# Design review: a minibinder against a Deinococcus DUF6194 protein

The target is a DUF6194 domain-containing protein from Deinococcus.

Target sequence: MNEEELLSTLFALFPHAVKVTSGGTTFWFAAGDRRQMMPFLTLVTDDEHDAASNLGRPGVYRLNVGLSADEYRGRFGPPPPALGDGQTAVPGHDPAALDVLMPHPVYSALYWACVLSPSPATLARLTPLLLAAYDRASRRVRSGT

Starting binder: MIKEIYEIYKSVDSEGQEFVKEVADDPYEVLEELENGELNEAQRKIVEKVIKYAEEFLKANGQ

A model of the two together, with the target as the first chain:
């Protein structure tokens, strides 16, 4: 799906999330998150911060999501130790592949995953995972007040 | 923000790395631990850096 269709779908899923756009990255925070220490979802449209996914291709973007440790391990196994900055993929995954959920090529050690330019069917399949990330972020914001 | 937290992650030993994962998972719980004096010096420095980056993010984006 194109970027505009994705953003419309995400707004329908998270109408109260705090959205901030800075430097080619869009960040989503749980409703009421005044400190903005950790987003639950990000969208990246260029290679400014990392080039692992080759986002210079027309219409290609990377949607990134923070998973729980259990969700990450259940899908991918334990993350490798810290990867270097850049483009070395987690073994068994192509960080430039479209329409497939995979470990985040840089932040896998922090249990982040990503999908490049998902189809509507893929995004629908991933929606429970996105909602769980929001729910975790929302509970933590309310608990810490 | 995740970029800055990951830079901290790379800069610390394995014990500090486990703590950075806790910060990334639940920053509000870790803030409470800081306020209650429950963090050691290394953990406190990590959390204070994350707070500083979050404040800079808010200021830069006019939020």

All structures and outcomes here are computed predictions, untested by experiment.

## Y6F and A54M

Binder Y6, in helix 1, lies against target V106, Y107 and L110 and hydrogen-bonds to the L83 backbone. Binder A54, in helix 4, meets target M37. Prediction places this mutant far below the incumbent, the starting design. F6 loses the bond and adds target A82, while M54 adds target R35. Either substitution could be responsible.

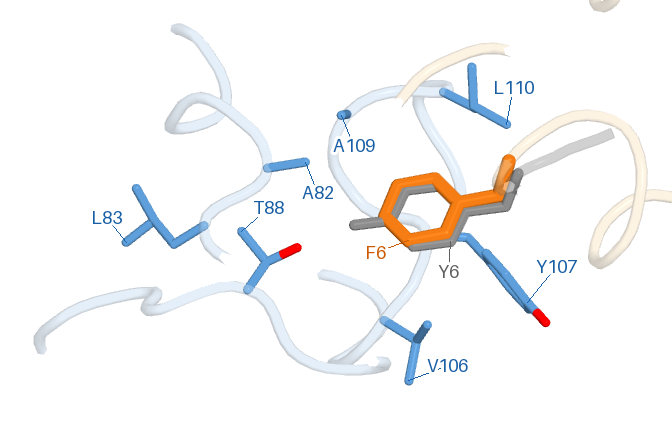
Y6F, old side chain gray and new orange, with target residues including L83, V106, Y107 and L110 in blue. Each close-up shows one of several predicted models, with close polar atoms joined by dashes; the text counts only contacts that most of the models share.

## F57L

Binder F57, in helix 4, rests on target V20, F27, F29 and Q36. The substitution is predicted to be strongly affinity-reducing. No reliable pose emerges, suggesting that leucine cannot replace a broad ring against the two target phenylalanines.

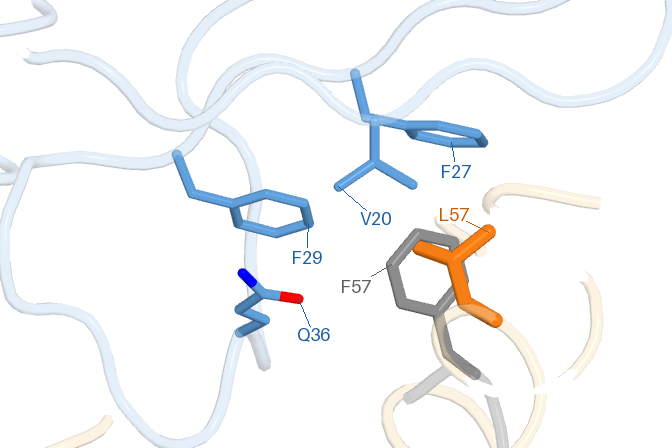
F57L with target V20, F27, F29 and Q36.

## A24Y and V50Y

Binder A24, in helix 2, grazes target M38, and binder V50, in helix 4, contacts target M37. For this mutant, computed affinity declines sharply. Its placement is uncertain, and one or both tyrosines may crowd their surroundings.

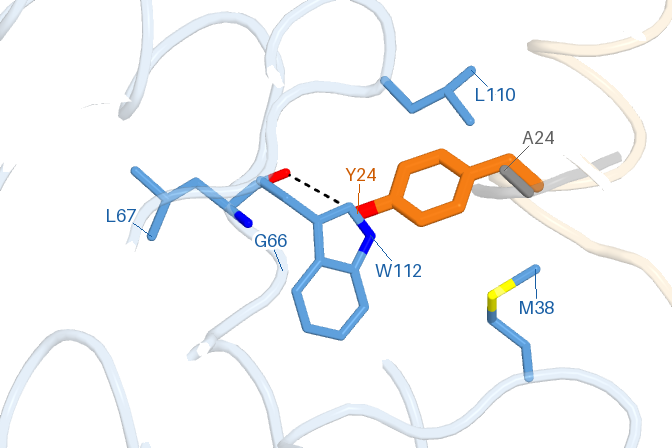
A24Y with target M38, L67, L110 and W112.

## Y6R

Arginine replaces the binder ring that covers target V106, Y107 and L110. The predicted verdict is a severely impaired binder. The complex has no dependable pose, probably because a flexible, charged side chain suits this hydrophobic patch poorly.

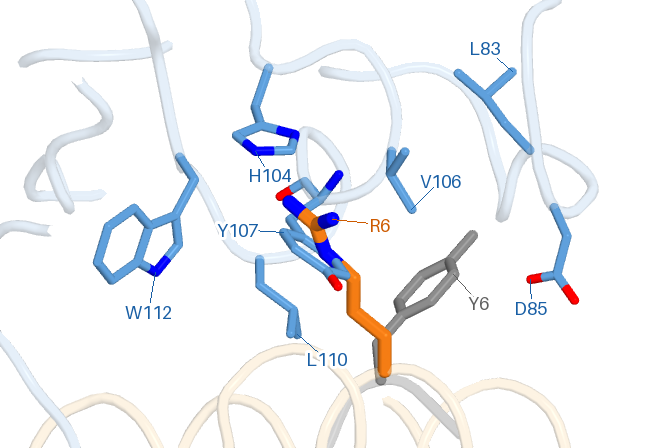
Y6R laid onto the earlier design's pose, with target D85, V106, Y107 and L110.

## I2V and K3Y

In helix 1, binder I2 contacts target M38, Y107, L110 and W112, while binder K3 skims target H49 and Y107. Bearing both substitutions, the binder is predicted to bind more strongly and becomes the incumbent. V2 trades target L110 for P39, and Y3 settles against target H49. Binder E7's like-charge approach to target D85 disappears, as does binder K10's salt bridge to it. Better fit is plausible, but this mutant cannot apportion the credit.

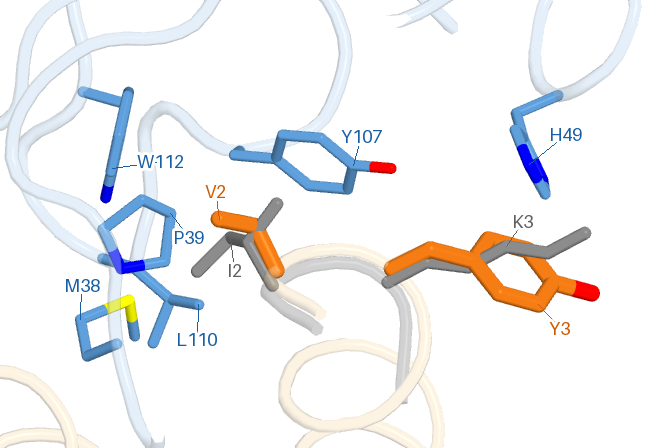
I2V and K3Y with target M38, P39, H49, Y107 and W112.

## V47L

Binder V47, in helix 4, has no consistent target contact. Modelling puts V47L above the incumbent, and it is kept. L47 only brushes target M37, but binder I51 now meets that methionine and binder Y28 hydrogen-bonds to the target's R34 backbone. The benefit may come indirectly, through adjusted helix packing.

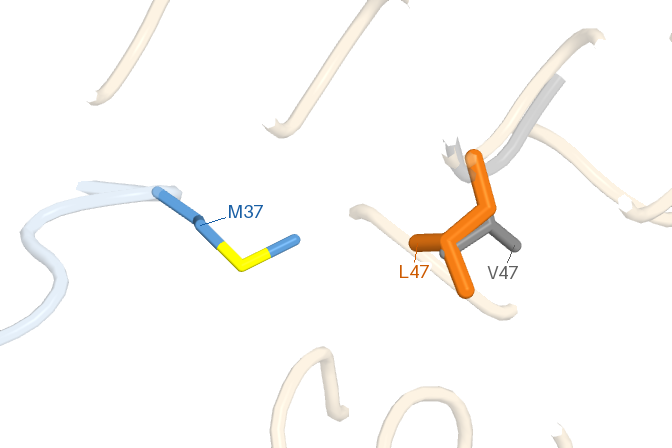
V47L with target M37.

## D25S

Binder D25, in helix 2, holds target R140 through a salt bridge and a backbone hydrogen bond. D25S is modelled as strongly affinity-reducing. Serine merely grazes target Y111. Binder D26 also loses its R140 salt bridge, and binder Y28 its bonds to the target's R34 and R35 backbone, so the carboxylate probably anchors this whole stretch.

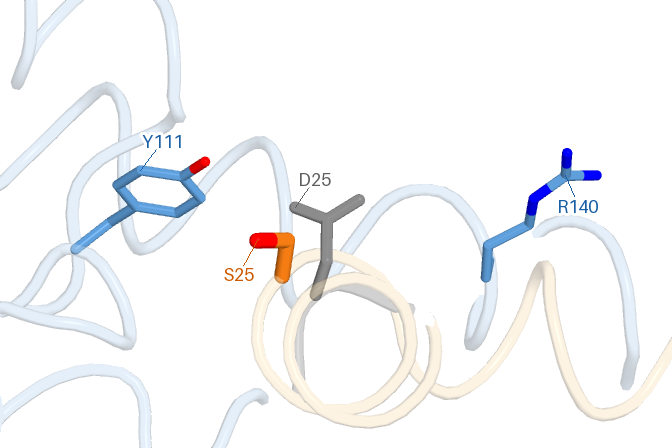
D25S with target Y111 and R140.

## Q63L

The binder's C-terminal Q63 lightly touches target V20 and Q36. With leucine here, predicted affinity declines. L63 makes the same faint contacts, which leaves the loss unexplained.

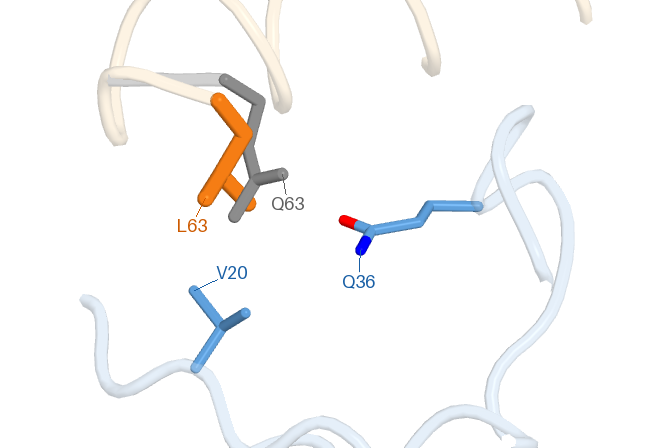
Q63L with target V20 and Q36.

## Y6F and K10L

Binder Y6 still covers target V106, Y107 and L110, while binder K10, a helical turn away, now lacks a steady partner on the target. The computed verdict is a greatly impaired binder. No trustworthy pose is available to show why.

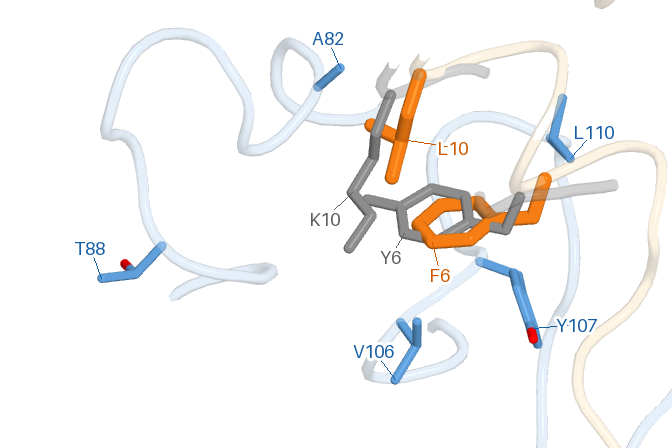
Y6F and K10L with target A82, V106, Y107 and L110.

## V2M and L58D

Binder V2 sits against target M38, P39, Y107 and W112, and binder L58, in helix 4, against target R35 and Q36. With both substitutions, the binder is expected to bind less strongly. M2 keeps valine's partners, but D58 scarcely reaches Q36 and forms no salt bridge with R35. Among other shifts, binder Y6 leaves target L110. Extra bulk at 2 or lost contact at 58 could be the cause.

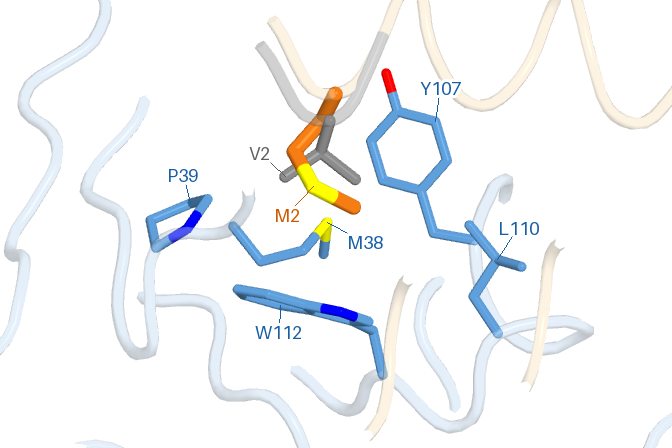
V2M with target M38, P39, Y107 and W112.

## Y6F

This mutant only removes the hydroxyl from binder Y6, beside target V106, Y107 and L110. Prediction sets it about level with the incumbent, which stays. F6 keeps those contacts and adds target A82, so the ring seems sufficient here. That implicates K10L in the earlier Y6F and K10L pair. The case against A54M is weaker, because Y6 then still bonded to target L83.

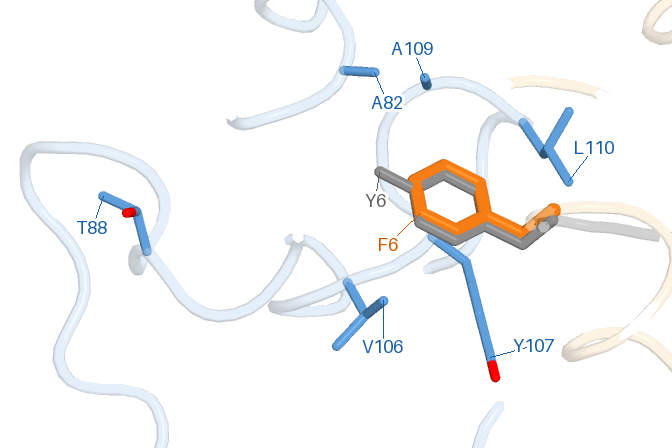
Y6F with target A82, V106, Y107 and L110.

## Y3K

Binder Y3, which leans on target H49, reverts to lysine. The reversion is predicted to be affinity-reducing. K3 hydrogen-bonds to H49, but that apparently counts for less than laying a ring against the histidine.

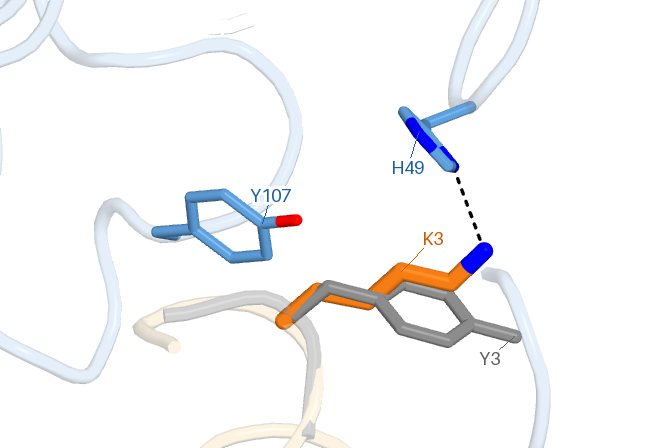
Y3K with target H49 and Y107.

## I5R and L47M

Binder I5, in helix 1, skims target M37, M38 and L110, and binder L47 grazes M37. For this mutant, modelled affinity falls steeply. R5 hydrogen-bonds to the M37 backbone and M47 stays marginal, while binder Y28 loses its bonds to the target's R34 and R35 backbone. Charge near the target methionines or disturbed packing at 47 may outweigh the new bond.

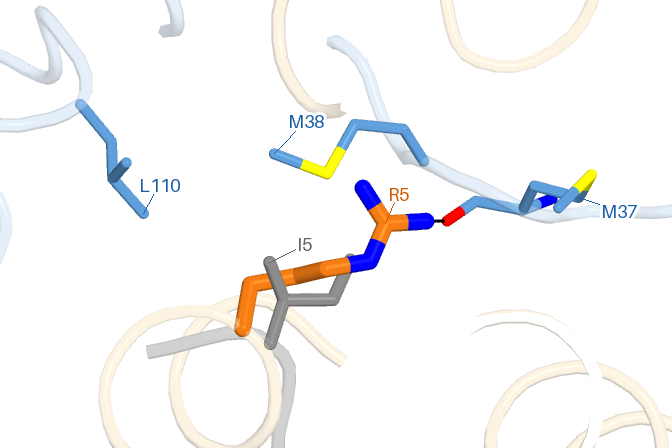
I5R with target M37, M38 and L110.

## Q17L and F57L

Binder Q17, in helix 2, just reaches target A82, while binder F57 covers target V20, F27, F29 and Q36. The predicted verdict is a much poorer binder. No reliable pose appears. Losing the ring was enough to do this before, and Q17L offers no rescue.

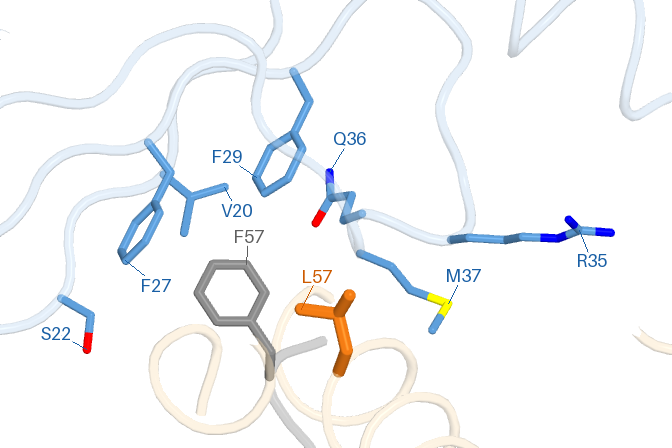
F57L with target V20, F27, F29 and Q36.

## V2I

Binder V2, against target M38, P39, Y107 and W112, returns to isoleucine. Bearing V2I, the binder is predicted to bind less strongly. I2 loses P39, although binder Y3 gains contacts with target T25, F27 and Y107. The smaller valine seems to fit better, and the two reversions suggest that I2V and K3Y each contribute.

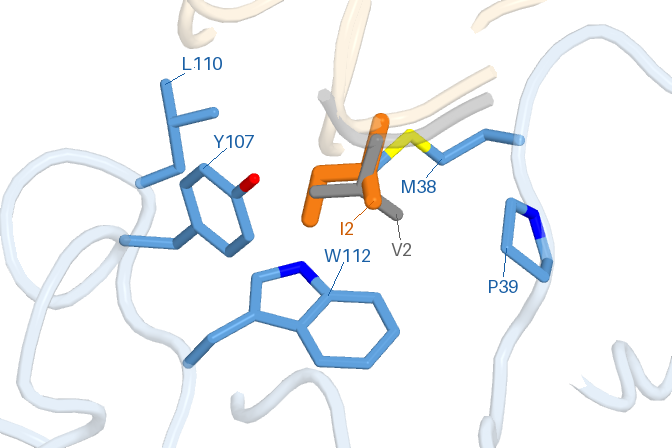
V2I with target M38, P39, Y107 and W112.

## V50M and L58Q

Binder V50 contacts target M37, and binder L58 lies along target R35 and Q36. Modelling ranks this mutant above the incumbent, and both substitutions carry forward. M50 only brushes M37, whereas Q58 hydrogen-bonds to target Q36 and the R34 backbone. Nearby packing shifts too, with binder M1 gaining target F29 and binder I5 replacing V2 against target M38. The new bonds are a plausible cause, though neither substitution is tested alone.

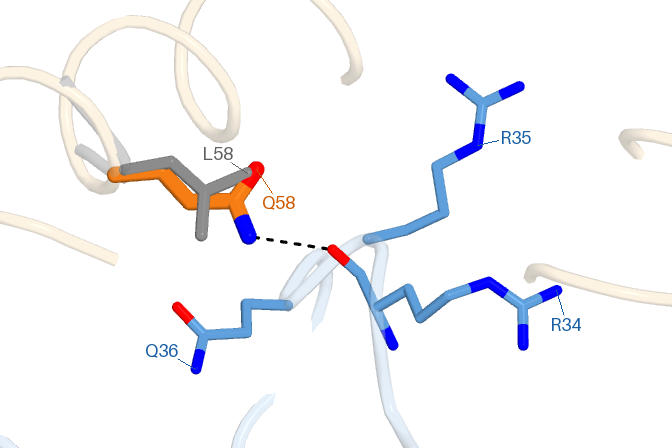
L58Q with target R34, R35 and Q36.

## F57Y

Binder F57, now against target V20, F27 and F29, gains a hydroxyl. The substitution is computed to be strongly affinity-reducing. The mutant has no convincing pose, perhaps because this nonpolar site offers the hydroxyl neither room nor a suitable partner.

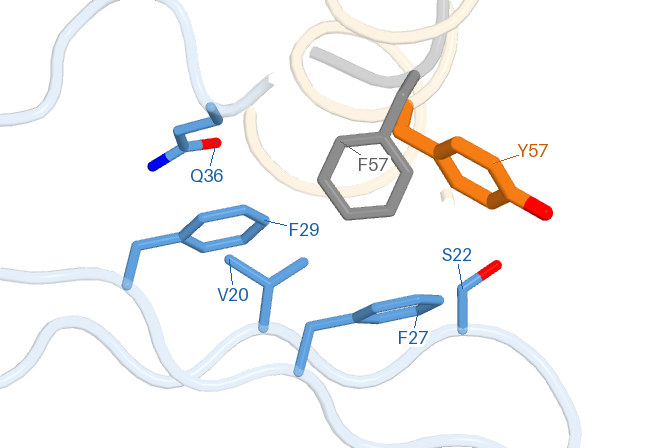
F57Y with target V20, S22, F27 and F29.

## A24R

Binder A24 makes only glancing contact with target M38. For A24R, predicted affinity holds roughly steady, and the incumbent stays. R24 lies against target M38, L110 and Y111, hydrogen-bonds to the L67 and L110 backbones, and reaches target R140 through its own backbone. However, binder D25 and D26 lose their R140 salt bridges and binder M1 leaves target M37, which probably cancels the gains.

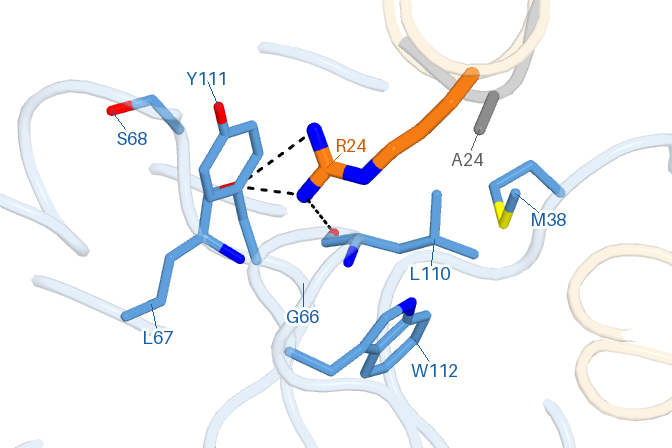
A24R with target M38, L67, L110 and Y111.

## The best design and what the target wants

The best design carries I2V, K3Y, V47L, V50M and L58Q. It is predicted to bind far better than the start, with a confidently modelled interface.

Final binder: MVYEIYEIYKSVDSEGQEFVKEVADDPYEVLEELENGELNEAQRKILEKMIKYAEEFQKANGQ

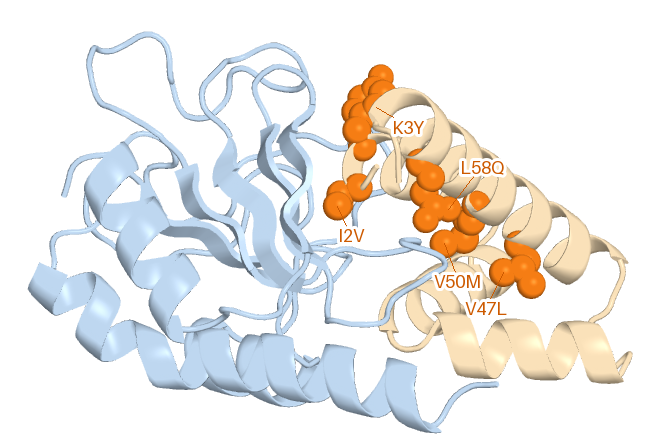
The final complex, target pale blue and binder pale orange, with side chains that differ from the start as orange spheres.

The predictions favor two aromatic anchors on the binder. Position 57 wants phenylalanine against target V20, F27 and F29, and tolerates neither leucine nor tyrosine. Position 6 accepts tyrosine or phenylalanine against target V106, Y107 and L110, but not arginine. Nearby, they prefer a compact valine at 2 and tyrosine at 3, the latter against target H49.

Binder M1, P27, L31, I51 and A54 give target M37 nonpolar surroundings, and leucine at 47 appears to help indirectly. Among polar contacts, the predictions favor aspartate at 25, joined by binder D26, against target R140. The best design also ties binder Y28 and Q58 to the target's D33–Q36 loop by hydrogen bonds, though neither residue's contribution is isolated.

The predictions argue against removing the charge at binder position 25 or placing leucine at 63 and, probably, 10. A54M, A24Y, V50Y, I5R, L47M, V2M and L58D deserve caution, with the caveat that each appears only in a pair. Added contacts do not guarantee a predicted gain, particularly when they displace existing ones at target R140 or along that loop.